# Side-chain changes in a nanobody against sarcosine oxidase subunit gamma

The target, sarcosine oxidase subunit gamma from Rhodobacterales: MTDLIPTTAFGTTTARTATHGALSMAEDVTTALASVALRRGADVPVPLGLPLPGPGGWAGADGAMAVCMGPDQWLILGADGAGGDFAADIAAAAPDCSVTEQTDGWVILDIRSKDDADGAPMAELLTRLVNLDPATLAPGRATRSQTGHLGIIALRLAPDRLLLLGLRSAAESLWQHLDGTLRRLAVPR

The starting nanobody: DVQLVESGGGLVQPGGSLRLSCAYSGSTSSFNYMDWYRQAPGKERELVAGILLLKLFSADSTNYADSVKGRFTISRDSAKNTVYLQMNSLKPEDTAVYYCNARRFNGPDTESYWGQGTQVTVSS

Predicted starting complex, target first:
């Protein structure tokens, strides 16, 4: 019996990558996503044992992460669940919530900065991508924003690590914008 | 209270190996990142290696100083609340006190905790 092979956000079977100087970007194809919205009168759930964060931050543990999408709404990310039924697993822990599978609705881009213990190259990238107060995307923070007129959710995981979530339907445009920005940062002025 | 305890330092000849351990206790579920730093006499404390403690994605997020790349490896054992620094091909310039650092990121208010350090001496 032949299993279906998942297609990346770019229509291929292998994750897309790029490297420019100290910065690299890779598509993550293994992480599953589900949204959770509270129904009227529901208690806030604790999916995967993970307390859900308030606005402006992310919460995480080994194998799971959550980000606040708006009032009473969160996006939950789970390791190695992209090929499974992640939303069903979340829904079992959140019976009074509206839980929707999101894995195929998003592209996940993982940006890394080499040799960057203090986050300076990453901070410079962020000044080129978004028009935000620097404290909004310090390590530990997350926000909805735009880059190149494309909507994103940005999560600063560490000084040297940035996760960008974009709509899958805009993945190629988002990639080209980001790749261009990384390439320009790698060229001396 | 958060405690970090380094161990595994000692005297070793050039070309030798050591493995440092950093055991952490207290509020450990909230740490996001752990680092090794070192400080030689009369010098500033410098980063050696770091590791992101969130293993959601397919690759480790490790960071190394150029001076140790290919010789040192940072790793963790989450079951033991311990981070390791494997140090191979040691050189006299690696002589320093090595410190473990743990960080909990919360935007501009990053919390940082330090161990007491462990001495590494590389000499003939």
């Amino acid at each position: 019996m032949t299993d279906l092979i998942p297609t990346t956000a770019f229509g291929t079977t292998t994750a897309r990558t790029a490297t420019h100087g100290a910065l690299s970007m890779a598509e993550d194809v293994t992480t599953a996503l589900a949204s959770v919205a509270l129904r009227r009168g529901a208690d806030v759930p604790v999916p995967l044992g993970l307390p859900l964060p308030g606005p402006g931050g992310w919460a995480g543990a080994d194998g799971a992460m959550a980000v606040c999408m708006g009032p009473d709404q969160w996006l939950i990310l789970g390791a190695d669940g992209a090929g499974g039924d992640f939303a069903a697993d979340i829904a079992a822990a959140a019976p009074d919530c509206s839980v929707t599978e999101q894995t195929d609705g998003w592209v996940i881009l993982d940006i890394r900065s080499k040799d960057d213990a203090d986050g300076a190259p990453m901070a410079e990238l962020l000044t080129r991508l978004v028009n935000l107060d620097p404290a909004t995307l310090a390590p530990g923070r997350a926000t909805r924003s735009q880059t190149g007129h494309l909507g994103i959710i940005a999560l600063r995981l560490a000084p040297d690590r940035l996760l960008l979530l974009g709509l899958r339907s805009a993945a190629e445009s988002l990639w080209q914008h980001l790749d261009g920005t990384l390439r320009r940062l790698a060229v001396p002025r | 209270d958060v405690q970090l305890v380094e161990s595994g330092g000692g005297l070793v000849q050039p070309g030798g190996s050591l493995r440092l351990s950093c055991a952490y206790s207290g509020s450990t579920s909230s740490f996001n990142y752990m680092d090794w730093y070192r400080q030689a006499p009369g010098k500033e404390r410098e980063l050696v290696a770091g590791i992101l403690l969130l293993k959601l994605f397919s690759a480790d997020s490790t960071n190394y100083a150029d001076s140790v790349k290919g010789r040192f490896t940072i790793s963790r054992d989450s079951a033991k609340n311990t981070v390791y620094l494997q140090m191979n091909s040691l050189k006299p310039e690696d002589t320093a006190v090595y410190y473990c650092n743990a960080r909990r990121f919360n935007g501009p208010d990053t919390e940082s905790y330090w161990g007491q350090g462990t001495q590494v001496t590389v000499s003939s």

Numbering is sequential along each chain, with no antibody scheme. All structures and binding outcomes here were computed, not measured.

The site spanned target strands bearing W58, M65 and L157, and adjoining loops. Initially, the binder's CDR2 residues L54, L56 and F57 lay around target M65, while CDR1 reached target W58 and A158, and CDR3 met target P139 and G140. Each design was made from, and compared with, the best so far, called the parent sequence.

## Design 1: F57H and F105Y

Under this variant, interaction with the target was predicted to be disfavoured. In CDR2, F57 had rested against target T31, M65, L157 and L163. Histidine left this largely nonpolar patch to hydrogen-bond with target D28, probably a poor trade. In CDR3, Y105 kept the old contacts and added target W58. Neither change was kept.

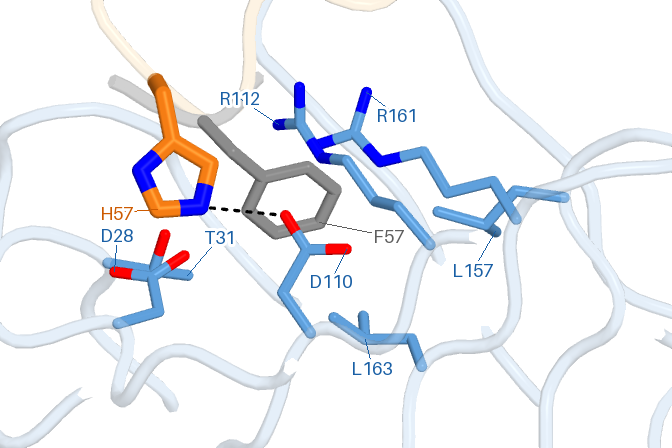
F57H near target D28, L157 and L163, with the old side chain gray, the new one orange and target residues blue. The close-ups each come from a single predicted structure, whose polar contacts are dashed; the text counts only contacts that most of the models share.

## Design 2: L54S, R103V and N106S

With these changes, the binder likely ranked far below the parent sequence, and no reliable complex emerged. CDR3's R103 and N106 had made no steady contact, whereas CDR2's L54 had covered target W58, G60, A61 and M65. Losing that hydrophobic cover to a small, polar serine was a plausible cause.

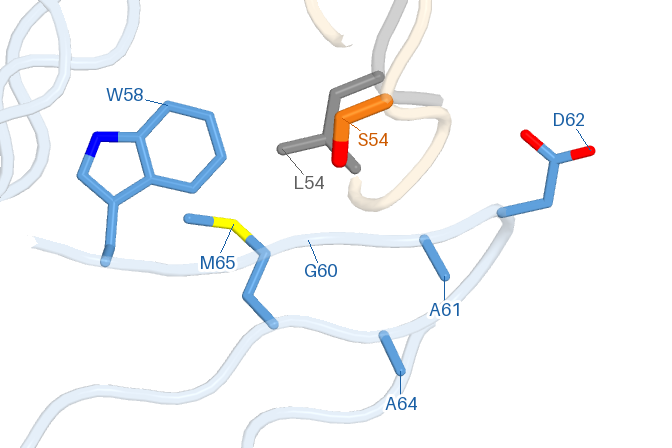
L54S beside target W58, A61 and M65.

## Design 3: L54I, L56W and F105I

Against the target, these changes made for a worse predicted binder. W56 added a hydrogen bond to target T31, but I54 lost target G60 and A61, and I105 lost target P139. Isoleucine branches close to the backbone and may have fitted these surfaces less well.

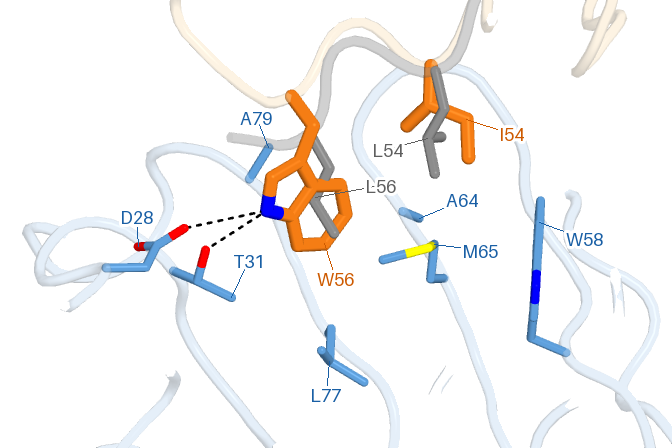
L56W and L54I among target T31, W58, M65 and L77.

## Design 4: S29R and L56Q

In the presence of S29R and L56Q, modelled binding appeared enhanced. CDR1's S29 had made no steady contact, but the longer arginine reached target P51 and A61 and hydrogen-bonded to the backbone of target G60. Q56 gave up leucine's contacts with target M65 and L77 while bonding to the backbone of target G63. Both apparently supplied partners for exposed backbone groups, and the pair entered the parent sequence.

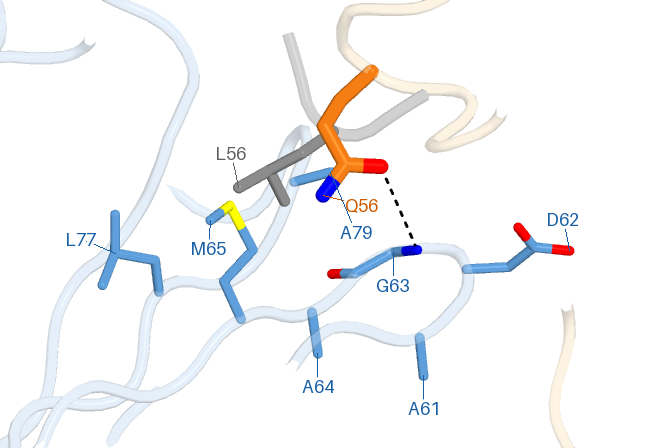
L56Q beside target G63, M65 and A79.

## Design 5: S30L, N32S and Y33F

Under these CDR1 changes, interaction was predicted to be disfavoured. L30 touched target P51 but lost serine's hydrogen bond to target D62. S32 stayed against target W58 without asparagine's bond to the G60 backbone, and the binder's R29 also let go of G60. F33 kept tyrosine's contacts, so the lost bonds seemed the likelier cost.

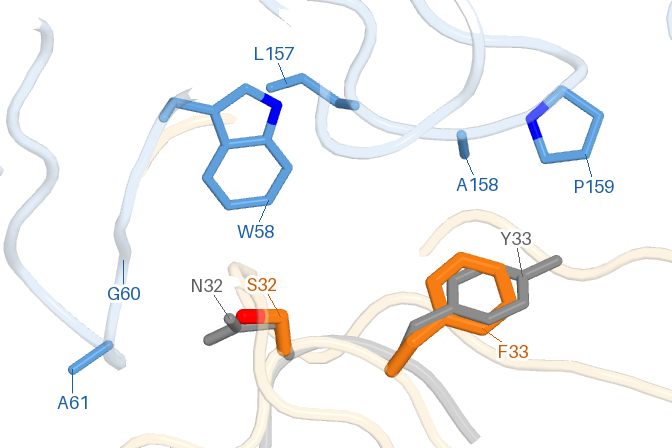
Y33F and N32S near target W58, G60 and A158.

## Design 6: N32S, F105N and G107P

With these changes, the binder likely ranked above the parent sequence. N105 lost target P139, but its amide could do what phenylalanine's ring could not, hydrogen-bonding to the backbones of target W58 and G140. P107, lacking a backbone NH, gave up glycine's bond to target W58 and touched target G57. This time S32 held the bond to target G60, and the binder's Y33 gained one to the target L157 backbone. All three were carried forward, their separate contributions unknown.

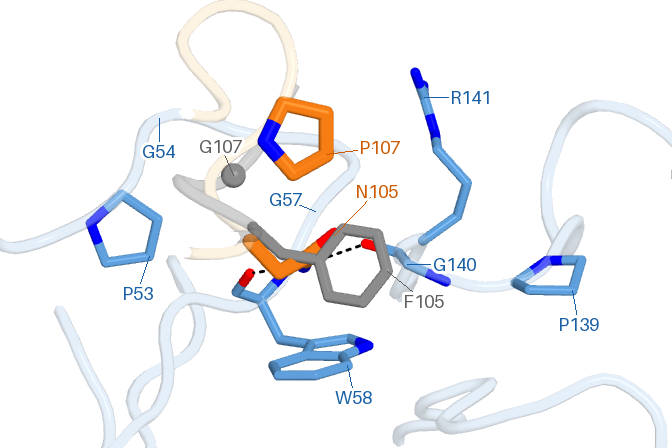
F105N and G107P beside target G57, W58 and G140.

## Design 7: S32Y and F57L

Against the target, this pair made for a much worse predicted binder. Y32 still met target W58 but lost the G60 backbone bond. L57 retained target L157 and R161 while losing M65, D110 and L163, suggesting that leucine could not span the surface the aromatic ring had covered.

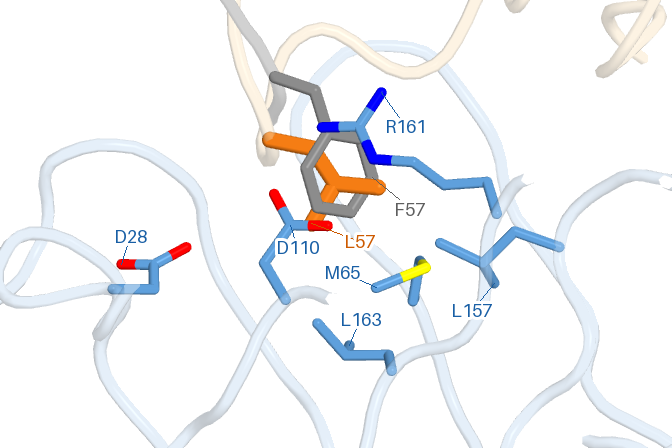
F57L among target M65, L157, R161 and L163.

## Design 8: K55H, Q56M and N105E

In the presence of these changes, modelled binding appeared greatly diminished. In CDR2, H55 sat more firmly against target D62, and M56 reached target L77 and G78 but lost the G63 backbone bond. E105 lost its bonds to target W58 and G140, perhaps because a carboxylate cannot donate to backbone carbonyls. The added packing apparently did not compensate.

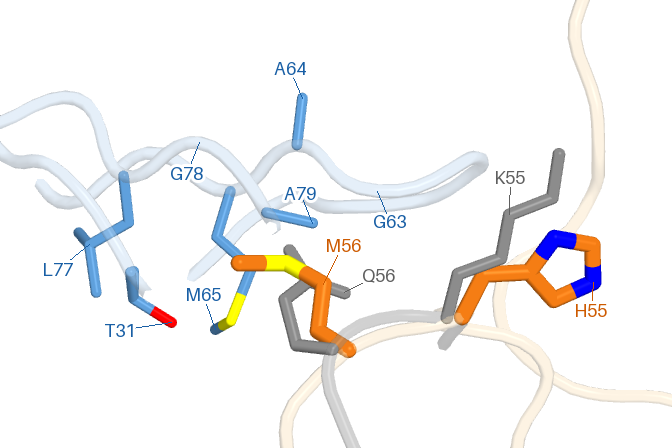
Q56M and K55H near target G63, M65 and L77.

## Design 9: S32Y, L52I and N105R

Under this variant, interaction was predicted to be strongly disfavoured, and the model could not place the binder reliably. S32 and N105 had both bonded to target backbone beside W58, where larger residues may have been crowded. CDR2's L52, which had touched target L157, also changed shape.

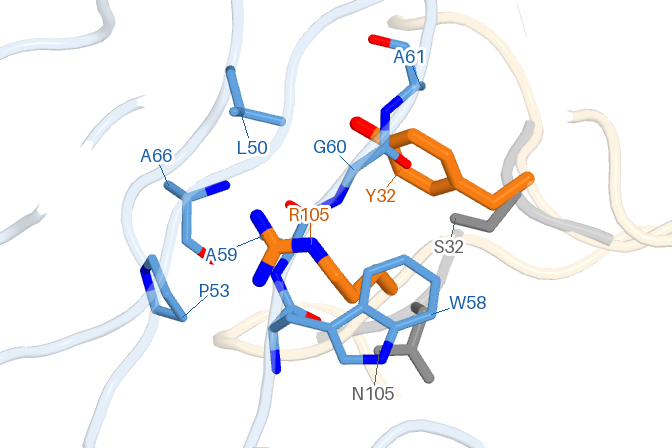
N105R and S32Y, overlaid on the parent's pose, near target W58, A59 and G60.

## Design 10: L53V, N105L and P107G

With these changes, the binder likely ranked above the parent sequence. L105 gave up asparagine's hydrogen bonds but stayed against target W58 and G140, and its backbone bonded to that of target G60. Restoring G107 recovered the backbone bond with target W58. In CDR2, V53 only grazed target D62, where leucine had made no steady contact. The binder's R29 regained its bond to target G60 as S32 lost its own. Backbone pairing along the target strand may explain the gain, and this design became the parent sequence.

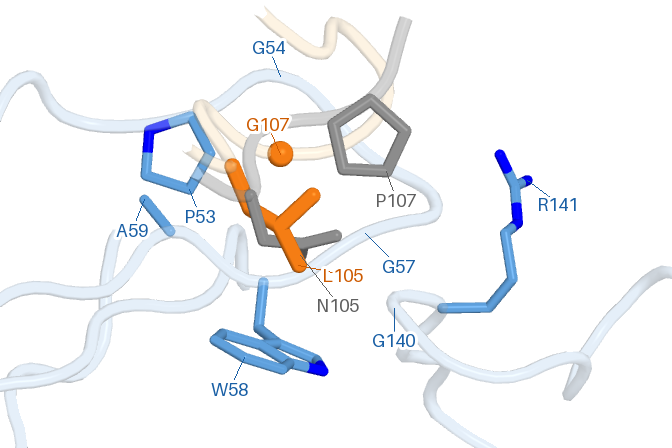
N105L and P107G beside target G57, W58 and G140.

## Design 11: L52F, Q56T and N106V

Against the target, these changes made for a much worse predicted binder, with no dependable placement. Q56 had bonded to the backbones of target A61 and G63, which the shorter threonine might not reach. L52 and N106 had only brushed the target, though changing them could have altered loop shape.

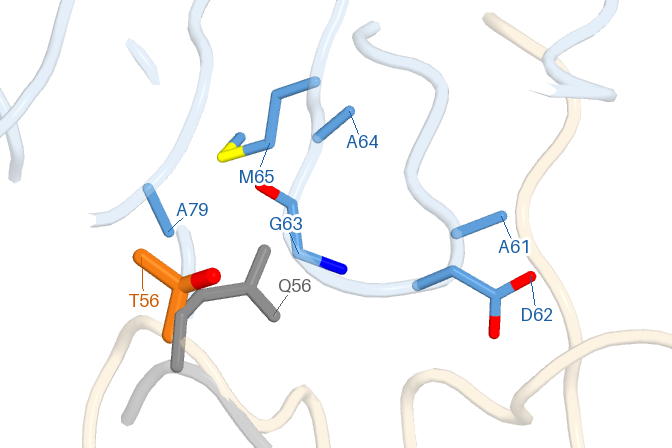
Q56T near target A61, G63 and A79.

## Design 12: S30T, M34V and L105F

In the presence of these changes, modelled binding appeared diminished. T30 touched target D62 without serine's bond to its backbone. F105 added target P139 but lost the backbone bond with target G60, while the binder's Y33 lost target W58 and its bond to G140. The larger ring may have displaced Y33. CDR1 position 34 made no steady contact either way.

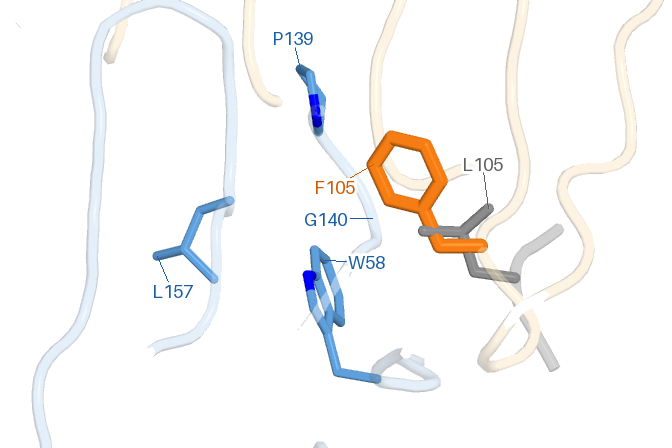
L105F among target W58, P139 and G140.

## Design 13: R29L, Y33N and A59Q

Under this variant, interaction was predicted to be strongly disfavoured, and the binding mode was uncertain. Y33 had lain against target W58 and L157 and bonded to the G140 and L157 backbones, a span probably beyond asparagine. Leucine could not supply R29's side-chain hydrogen bonding. CDR2's A59 had bonded to target R161 through its backbone, leaving glutamine's effect unclear.

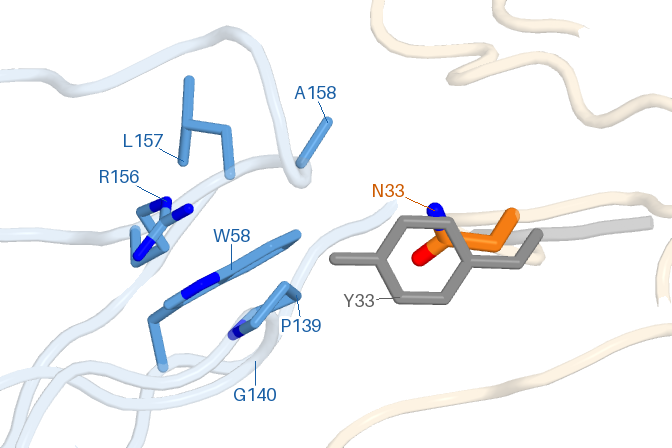
Y33N near target W58, G140 and L157.

## Design 14: S32A, L52I and L105V

With these changes, the binder likely ranked far below the parent sequence, and no convincing complex formed in the model. All three original residues had touched target W58, L52 only lightly. Alanine removed a hydroxyl, while isoleucine and valine branched nearer the backbone. These modest differences may together have spoiled the fit, but the contacts did not settle why.

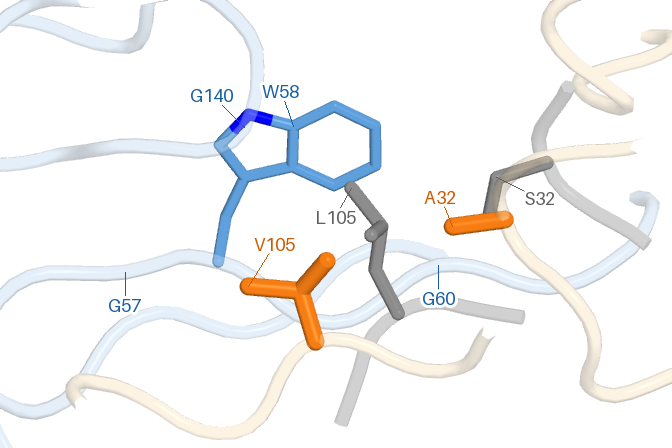
L105V and S32A beside target W58, G60 and G140.

## Design 15: R29H, L52K and N106D

Against the target, these changes made for a much worse predicted binder, without a trustworthy pose. Histidine probably lacked arginine's reach across target L50, P51 and A61 to the G60 backbone. K52 and D106 also put charges where neutral residues had skirted target W58.

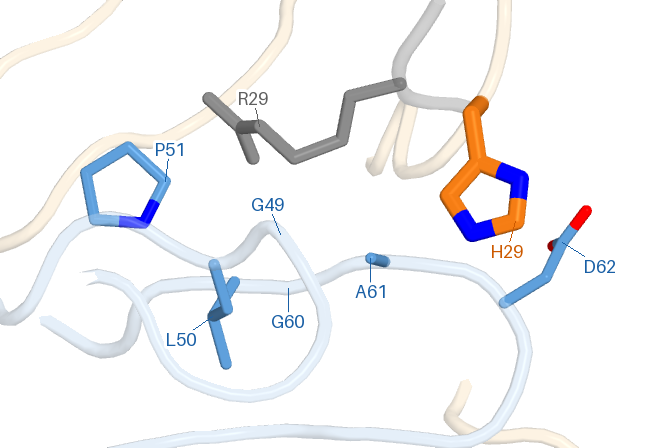
R29H, overlaid on the parent's pose, near target L50, P51 and G60.

## Design 16: S32M and L105E

In the presence of this pair, modelled binding appeared greatly diminished. M32 spread from target W58 onto A59 and G60, but E105 lost target G140 and the G60 backbone bond, and the binder's Y33 left target W58. As in design 8, glutamate may have been poorly suited to this uncharged surface.

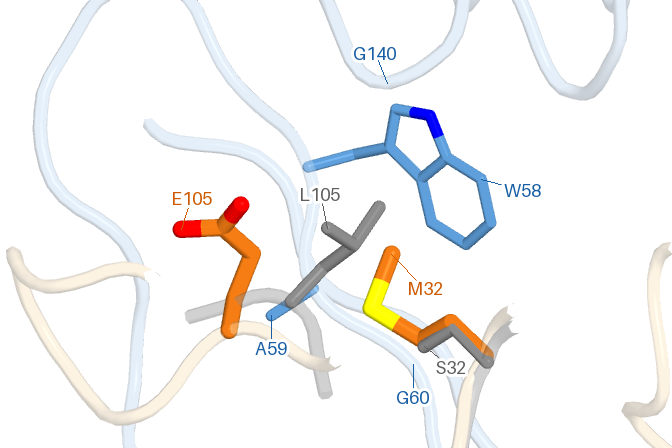
L105E and S32M around target W58, A59 and G140.

## Design 17: S32T, F57H and G107F

Under this variant, interaction was predicted to be strongly disfavoured, with no settled binding position. G107 had paired with the target W58 backbone, a close approach that phenylalanine might obstruct. Histidine again replaced the nonpolar ring against target M65 and L157, and threonine added bulk beside target W58.

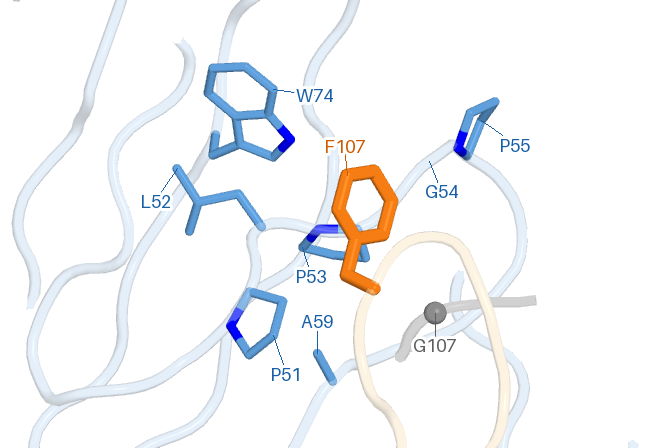
G107F, overlaid on the parent's pose, near target P53, G54 and P55.

## Design 18: R29A, L52M and A59F

With these changes, the binder likely ranked far below the parent sequence, and its placement was unreliable. Alanine removed the long side chain that had reached target L50, P51 and G60. F59 added bulk at the backbone bond to target R161, and M52 replaced leucine's branch with a flexible chain. Any of these could have contributed.

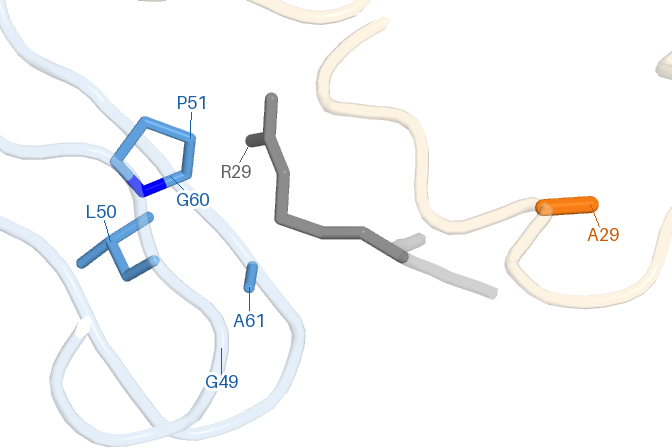
R29A, overlaid on the parent's pose, near target L50, P51 and A61.

## The best design and the target's preferences

Design 10 was best overall, carrying S29R, N32S, L53V, L56Q and F105L relative to the start. It was predicted to bind far better than the starting nanobody, with a confidently modelled interface.

Its sequence: DVQLVESGGGLVQPGGSLRLSCAYSGSTRSFSYMDWYRQAPGKERELVAGILVLKQFSADSTNYADSVKGRFTISRDSAKNTVYLQMNSLKPEDTAVYYCNARRLNGPDTESYWGQGTQVTVSS

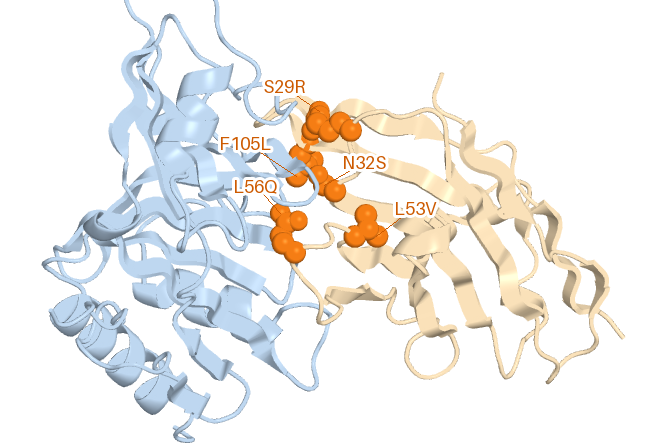
The final complex, with the target pale blue, the binder pale orange and side chains differing from the start as orange spheres.

The predictions favoured a binder that surrounded target W58 and hydrogen-bonded to nearby backbone. On the binder, this meant long hydrogen-bond donors at R29 and Q56, small serines at 30 and 32, and Y33 bridging target W58, G140 and L157. Nonpolar cover came from L54 and L105 against target W58, and from F57 against target M65 and L157. G107 left its backbone free to pair with the target strand.

The predictions disfavoured designs with bulk at binder position 32, charge at 105, or replacements for R29, L54 or F57. Every design that changed L52 also fared far worse, despite its light contact. Because changes always came in groups, these preferences remained inferences, but extra packing repeatedly failed to improve predicted binding when hydrogen bonds to the target backbone were lost.